# Binder edits at an arginine-marked face of a T9SS C-terminal domain

An arginine stood out on one strand face of the target, with hydrophobic side chains beside it and lysines beyond them. The target was a T9SS C-terminal target domain-containing protein from Bacteroides, possibly just one domain of it, and the binder was a 92-residue minibinder. All structures and effects on binding described here were predicted computationally, and none was measured.

Target sequence: MSQSVKSNREKSKIENNSDLYINYELKQSGNVTVSLFNLQGQQLATIQHTSLSAGLYNETISMDSYPTGEYLLRITTGEKVYAKKLFKK

Starting binder: DDETIELTLKINAKLTGSDADKIKSKLITVEVYDDKDGLQARVKSTIDGDPYTVEATFDHDSDEFIIMVFVDGKSKIALLPRDERTKTVNVN

The two are predicted to dock like this:
């Protein structure tokens, strides 16, 4: 569904310093929303961009204030949606 | 080769505060993800009952799916193991 043709997939990981690094590719210009949820479904953070050009992007969300556990990262690019479950140590 | 699975979601939309009027006019979005290929199904509908039933059809190629339900600016998440075909989500 949201597979990149250029072999770059979205990559997200939480480092030991509690930063979530999010890499994604925008295939055509459009709006982007990056949202983080706990597994109860509460939105914890959101980053919104309007009218980004096609390209590769990097975002960072601080996880320092969130407890150890699992989270859901959701990225909307135009009408496409990608989601990934993450674990914070 | 391909196996298409029909998932039935039972949505309990008993919201706190104002009762039937809040539920009857609410838009609902249900999204089903796997952790490999992302979005597998999205259903947009209007809640017209409690409980409200939503059906989604998608290819069953993962051990676990993530179900996300959006109602009235709120969201809920449930996990669906591959051998389940019905899930209840409480939206309140």
């Amino acid at each position: 569904m949201s597979q990149s043709v250029k072999s770059n997939r979205e990559k997200s990981k939480i480092e030991n310093n509690s930063d979530l690094y999010i890499n994604y590719e925008l295939k055509q210009s459009g709006n982007v929303t990056v949202s983080l949820f706990n597994l109860q479904g509460q939105q914890l953070a959101t980053i919104q961009h309007t009218s980004l050009s096609a390209g590769l992007y990097n975002e960072t969300i601080s996880m320092d204030s969130y407890p150890t556990g699992e989270y859901l990262l959701r990225i909307t690019t135009g009408e496409k949606v990608y989601a990934k479950k993450l674990f914070k140590k | 080769d391909d196996e298409t699975i029909e998932l039935t979601l039972k949505i309990n939309a008993k919201l706190t505060g104002s009762d039937a009027d809040k539920i009857k006019s609410k838009l609902i979005t249900v999204e089903v993800y796997d952790d490999k290929d992302g979005l597998q199904a999205r259903v947009k509908s209007t809640i017209d009952g409690d409980p409200y039933t939503v059906e989604a059809t998608f290819d069953h190629d993962s051990d676990e799916f993530i179900i996300m339900v959006f109602v009235d600016g709120k969201s809920k998440i449930a996990l669906l193991p591959r051998d389940e075909r019905t899930k209840t989500v409480n939206v309140n």

The arginine was R74. In the starting model, binder E31 formed a salt bridge with it, Y33 hydrogen-bonded to it and F70 lay against it. Binder I66, M68 and I77 together covered target F37, L39, G41 and L72, while binder E64 paired with target K85. Each round edited the working design, the best so far, and was compared with it.

## Round 1: K36E, Q40A

K36E and Q40A together were computed to be favorable and entered the working design. Binder K36, in a loop, had no steady contact, and the new glutamate only grazed target K6. Position 40, on binder strand 3, stayed clear of the target. An acid may suit this positively charged surface better than a lysine, though neither edit was tested alone.

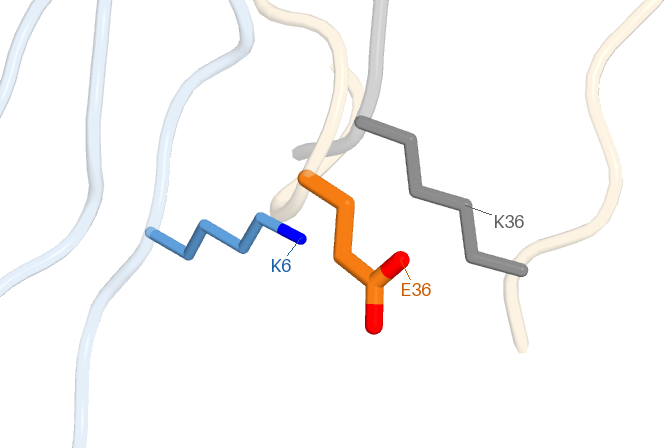
K36E beside target K6, with the old side chain in gray, the new one in orange and the target in blue. Throughout, dashed lines are the polar contacts of just the one model drawn; the description keeps to bonds found in a majority of the models.

## Round 2: R42A, M68S, S75Q

R42A, M68S and S75Q were computed to be strongly unfavorable and were dropped. Binder R42 (strand 3) had hydrogen-bonded to the backbone of target E79, M68 (strand 5) had covered target F37 and L72, and S75 (strand 6) had hydrogen-bonded to the backbone of target G41. Afterward, no binding arrangement could be predicted reliably. Serine probably left the hydrophobic patch poorly covered, but any of the edits could have contributed.

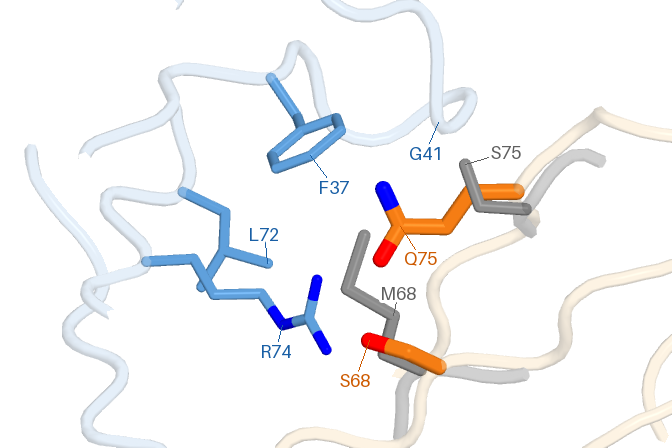
S75Q and M68S with target F37, G41, L72 and R74.

## Round 3: I66R, M68Q

The strand 5 pair I66R and M68Q was computed to be highly unfavorable and was not kept. Binder I66 had rested on target L72 and K85. Arginine gave up L72 and put its positive charge near K85, whose salt bridge with binder E64 disappeared. Glutamine at 68 merely brushed target F37 and L72, where methionine had packed. Both polar replacements seemed poorly matched to this nonpolar patch.

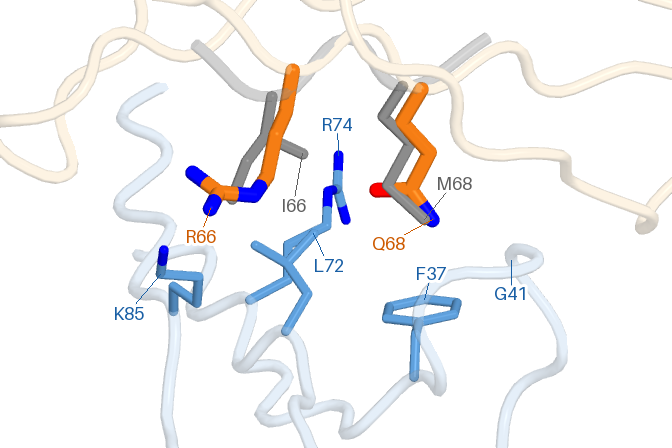
I66R and M68Q with target F37, G41, L72, R74 and K85.

## Round 4: V32I, E36D, G38A

V32I, E36D and G38A were computed to be unfavorable, so the working design stood. Binder position 32 (strand 2) and loop position 38 had no steady contact before or after. The shorter acid at 36 lost the faint touch on target K6, and binder Y33 came off target L72. A small rearrangement around the loop was possible, but the contacts did not identify the cause.

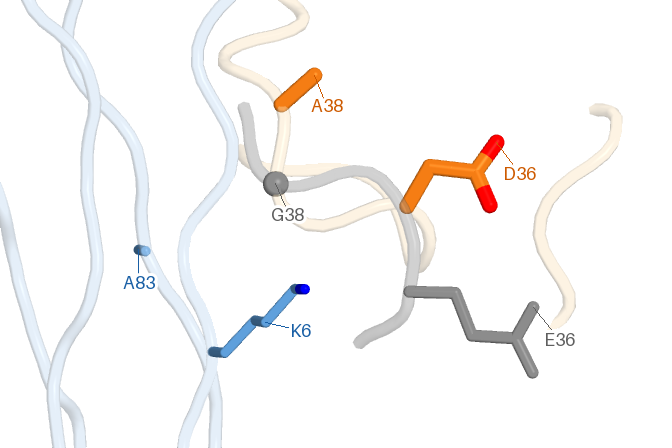
E36D and G38A with target K6 and A83.

## Round 5: Y52L, S62N

Y52L with S62N was computed to be roughly neutral and was not adopted. Neither binder position, on strand 4 and in a loop respectively, engaged the target with its old or new side chain, which probably explained the indifference.

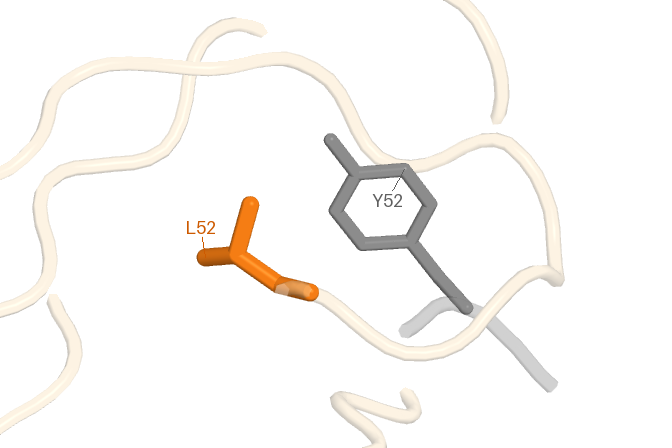
Y52L, with the old binder laid onto the new pose and no target residue close enough to draw.

## Round 6: T57V, L79E

T57V and L79E made little computed difference and were set aside. Binder position 57 (strand 4) remained out of contact. On strand 6, where leucine had made no steady contact, the new glutamate formed a salt bridge with target K85 but also approached target E70. Attraction and repulsion may have canceled.

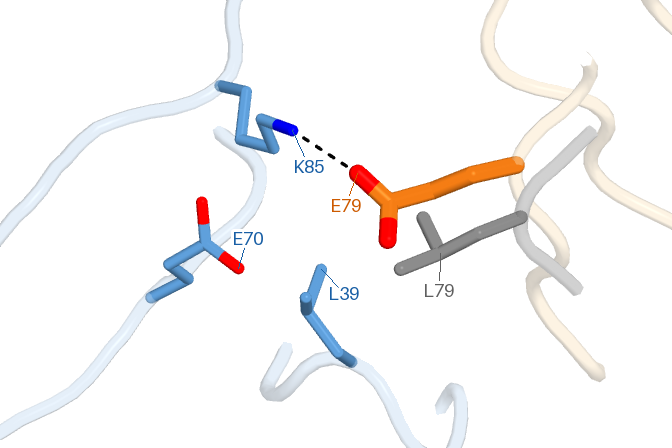
L79E with target L39, E70 and K85.

## Round 7: F70Y, I77N

F70Y plus I77N was computed to be very unfavorable and was discarded. Binder F70 (strand 5) had lain against target R74, and I77 (strand 6) against target L39, G41 and L72. The edited binder had no dependable predicted placement. Asparagine was a likely mismatch for the leucines, although the tyrosine's added hydroxyl could also have mattered.

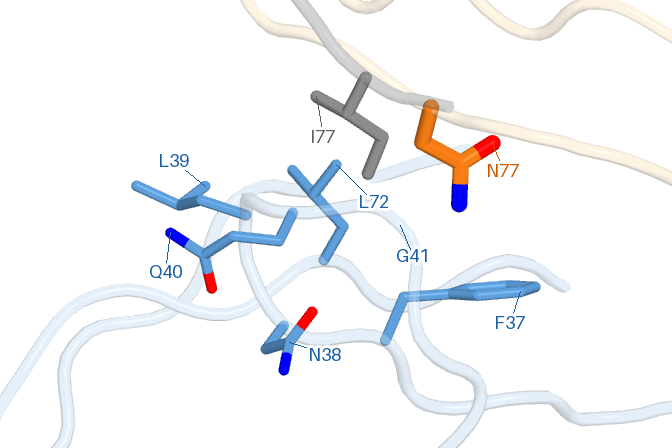
I77N with target F37, N38, L39, Q40, G41 and L72.

## Round 8: E31V, R42M

For E31V and R42M, the computed effect was strongly unfavorable, and neither was retained. Binder E31 (strand 2) had paired with target R74, while binder R42 had reached the backbone of target E79. Valine and methionine could reproduce neither polar interaction, which may be why the prediction no longer placed the binder with confidence.

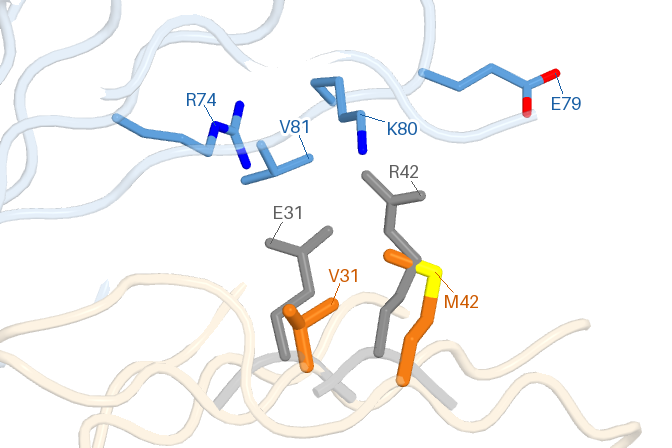
R42M and E31V with target R74, E79, K80 and V81.

## Round 9: D37F, I66L, S75T

D37F, I66L and S75T were computed to be unfavorable by a wide margin and went no further. The binder's loop position 37, previously free, now packed against target K84 and K85. Leucine at 66 kept target L72 but lost K85, and threonine at 75 traded the hydrogen bond to target G41 for packing on target F37.

Binder M68 gained contact with target R74, but Y33 lost its contacts with R74 and L72, and E64 lost its bridge to K85. Those losses may have outweighed the new packing, though no single edit could be blamed.

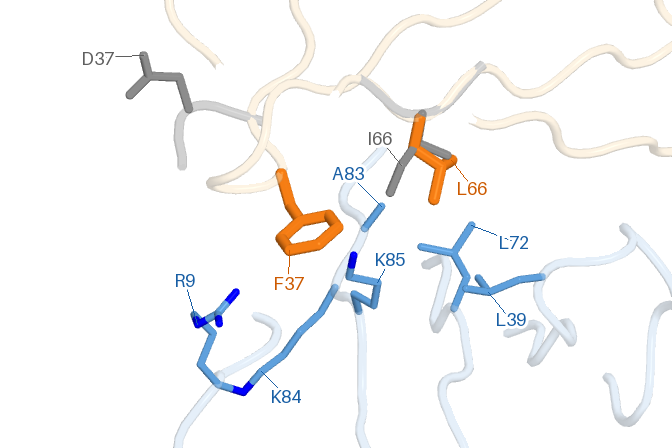
D37F and I66L with target R9, L39, L72, A83, K84 and K85, the old binder laid onto the new pose.

## Round 10: F70L, I77M

F70L and I77M were computed to be unfavorable and were left behind. Leucine at binder position 70 only skimmed target R74, suggesting that a flat ring suited the arginine better. Methionine at 77 kept the isoleucine's partners and added target F37, yet the extra reach did not yield an overall gain.

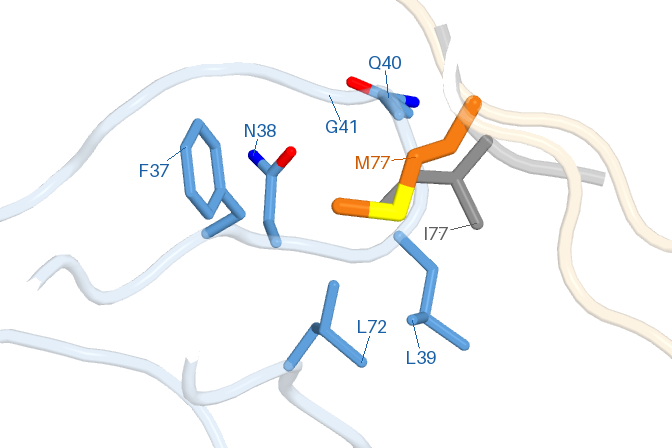
I77M with target F37, N38, L39, Q40, G41 and L72.

## Round 11: D35N, I77M

Paired with D35N, I77M was again computed to be unfavorable, and the working design was unchanged. Binder loop position 35 went from no steady contact to a light touch on target K85. Methionine held target L39 and L72 but lost G41. Its presence in both this round and the previous one suggested that branched, less flexible isoleucine fitted better, without proving it.

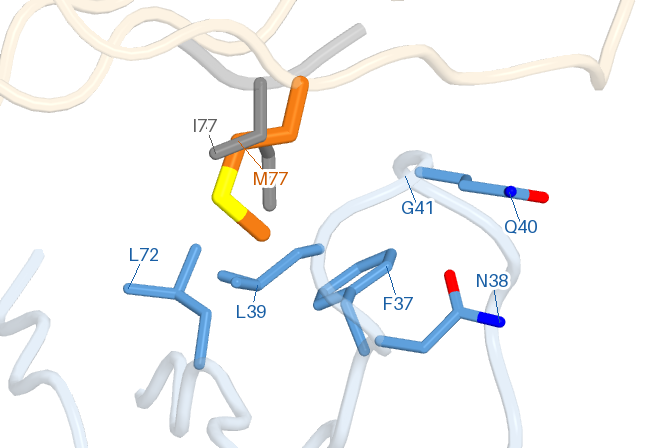
I77M, from the pairing with D35N, with target F37, N38, L39, Q40, G41 and L72.

## Round 12: D37N, R42M, F70L

The combination of D37N, R42M and F70L was computed to be unfavorable and was not carried forward. Binder N37 gained packing on target K84 and a hydrogen bond to the K85 backbone. However, M42 lost the bond to target E79 and only grazed V81, while L70 lost target R74 altogether. The gains in the loop apparently did not make up for these losses.

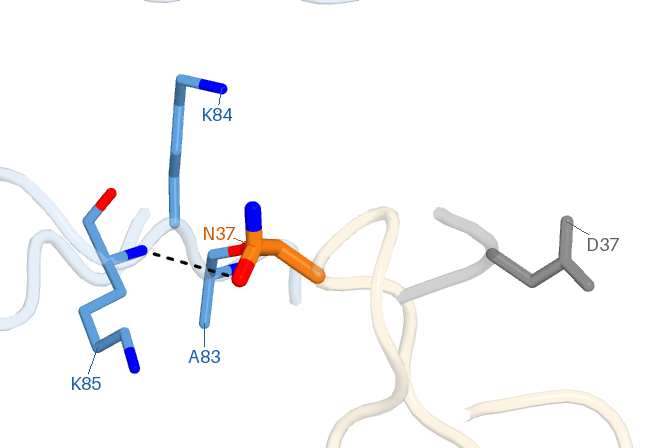
D37N with target A83, K84 and K85, the old binder laid onto the new pose.

## Round 13: L39K, T57V, S75T

L39K, T57V and S75T were computed to be strongly favorable, and all were carried into the working design. The binder shifted on the target. Its position 39 (strand 3) gave up a slight contact with target V81, while V57 now packed on V81 and A83, a nonpolar pair well suited to valine. Binder T75 exchanged the serine's hydrogen bond for packing on target F37 and G41.

Target R74 changed partners, releasing binder E31 and Y33 and forming a salt bridge with E55, which also rested on target V81. Binder R42 now bonded to the backbone of target G78. T57V and S75T had each appeared earlier without an overall gain, so the benefit may have depended on L39K or on the combination.

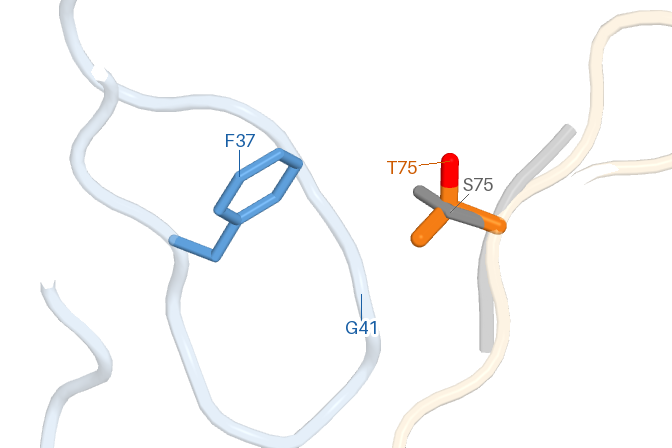
S75T with target F37 and G41.

## Round 14: G38H, D61M, E64Y

G38H, D61M and E64Y proved highly unfavorable in the computation and were dropped. Binder D61 (loop) and E64 (strand 5) had formed salt bridges with target K84 and K85. Methionine made no steady contact, tyrosine only packed against K85, and histidine at 38 lost a faint contact with target N8. The binder moved, and E31 replaced E55 at target R74. The acids had probably helped hold it in position.

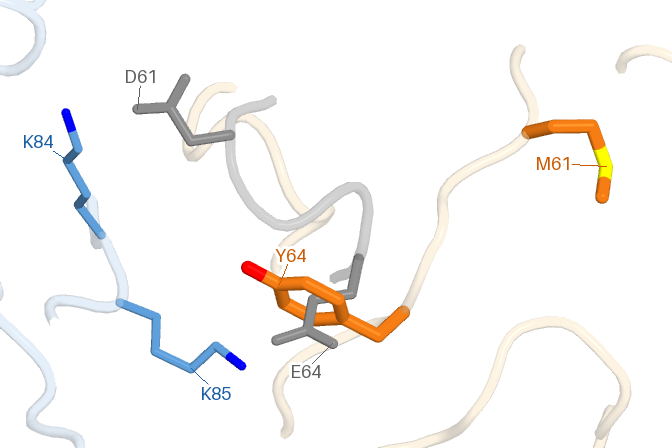
E64Y and D61M with target K84 and K85.

## Round 15: I5S, R42V

I5S with R42V was computed to be unfavorable and was not kept. Binder position 5 (strand 1) was outside the interface throughout. Valine at 42 lost the hydrogen bond to target G78, and the binder shifted. That bond may have been worth the arginine's closeness to positively charged target R74, although serine at 5 could also have disturbed the binder's fold.

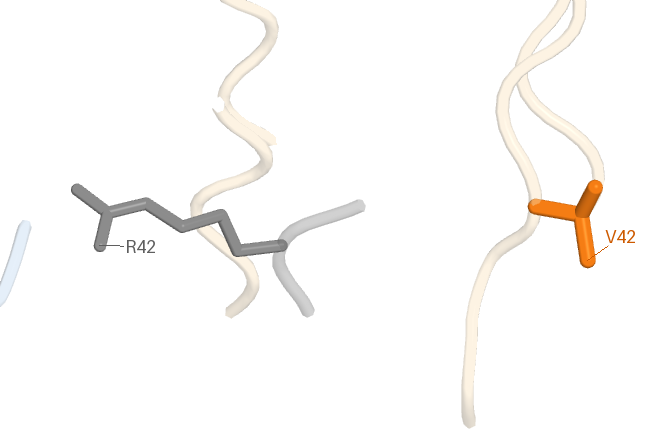
R42V, with the old binder laid onto the new pose and no target residue close enough to draw.

## Round 16: R42Q, F70Y

R42Q and F70Y were computed to be very unfavorable, leaving the working design in place. Binder Q42 lost the bond to target G78, and Y70 hydrogen-bonded to target R74 where phenylalanine had packed. As the binder moved, E31 and Y33 returned to R74, E55 left it, and both E55 and V57 came off target V81. The new polar contacts seemed a poor exchange for the previous arrangement.

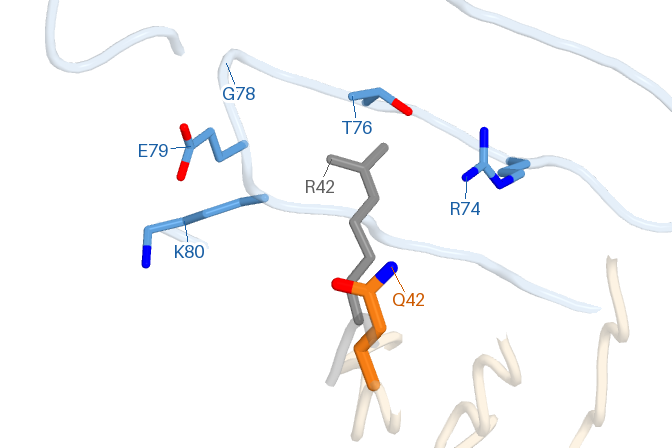
R42Q with target R74, T76, G78, E79 and K80.

## Round 17: E36Q, A40G, D61N

The computed effect of E36Q, A40G and D61N was unfavorable, and none was adopted. Binder E36 had paired with target K27 and made a backbone hydrogen bond to N8, whereas glutamine only brushed target K84. Binder N61 lost the salt bridge to K84. Position 40 went from grazing target V81 to a backbone-to-backbone bond with it, but the binder shifted and E55 again yielded R74 to E31. Similarly sized amides did not preserve the acids' contacts, suggesting that charge mattered.

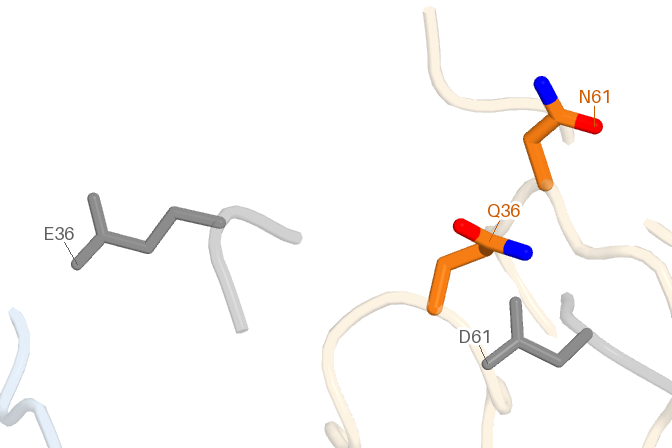
E36Q and D61N, with the old binder laid onto the new pose and no target residue close enough to draw.

## Round 18: E55F, L79A

E55F and L79A were computed to be strongly unfavorable and were discarded. On binder strand 4, phenylalanine spread over target L72, R74, V81 and A83 but could not supply the glutamate's salt bridge to R74. Alanine at 79 lost a light contact with target K85. The binder shifted, taking R42 off target G78 and V57 off V81. Broader packing apparently could not replace the charge pair.

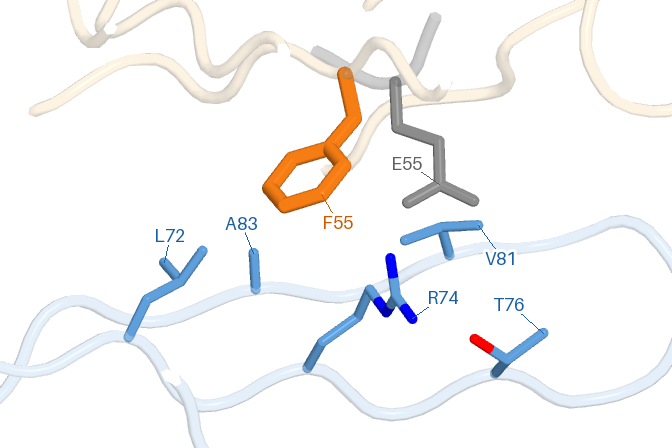
E55F with target L72, R74, T76, V81 and A83.

## Round 19: D59T, L79M

D59T with L79M was computed to be highly unfavorable and was not retained. Binder D59 (strand 4) had packed against target K84, formed a salt bridge with it and hydrogen-bonded to the K85 backbone. Threonine did none of this, while methionine at 79 grazed K85 much as leucine had. The binder moved, losing the R42 bond to target G78 and swapping E55 for E31 at target R74. The missing aspartate was the likelier cause.

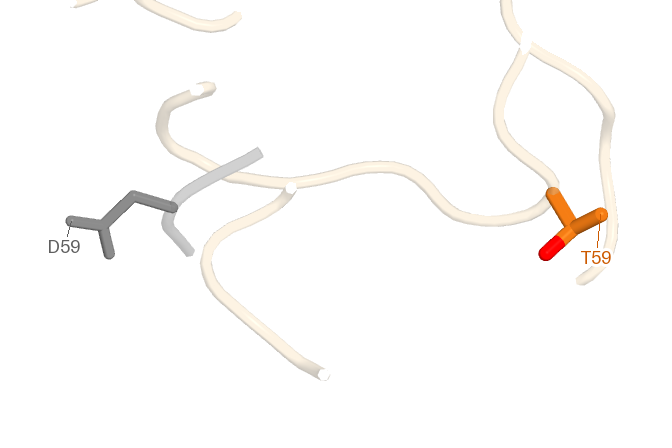
D59T, with the old binder laid onto the new pose and no target residue close enough to draw.

## The resulting design

The best design overall came from round 13 and carried K36E, L39K, Q40A, T57V and S75T. It was computed to be far more favorable than the start, with a confidently predicted interface.

Final binder: DDETIELTLKINAKLTGSDADKIKSKLITVEVYDDEDGKAARVKSTIDGDPYTVEAVFDHDSDEFIIMVFVDGKTKIALLPRDERTKTVNVN

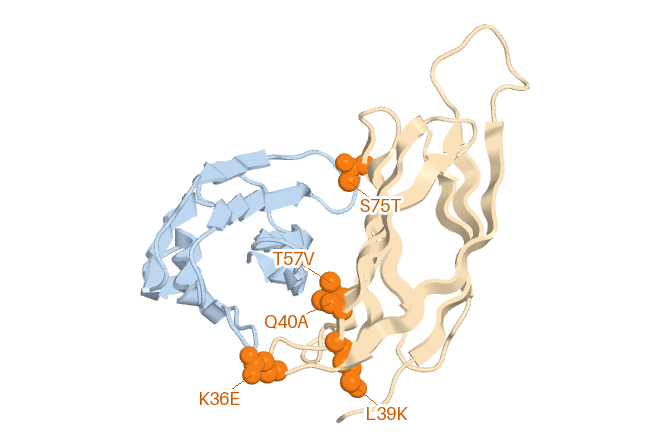
The final complex, with the target in pale blue, the binder in pale orange and side chains that differ from the start as orange spheres.

## What the predictions favored at this site

The predictions favored a hydrophobic center. Binder I66 and M68 covered target L72 and A83, V57 sat on V81 and A83, and T75 and I77 met F37 and G41, with I77 also reaching both target leucines, L39 and L72. Target R74 was best served by an acid at binder position 55 and a phenylalanine at 70. An arginine at binder position 42 reached the nearby loop backbone, and every round that replaced it was computed to be unfavorable.

Around that center, the predictions favored acids facing the target's lysines: binder E36 for K27, D37 for K80, D59 and D61 for K84, and E64 for K85.

The changes to avoid were polar side chains at binder positions 66, 68 and 77, methionine at 77, leucine or tyrosine at 70, and removal of the paired acids, even in return for more packing. Because edits always came in groups, these preferences remained inferences from recurring patterns in the models.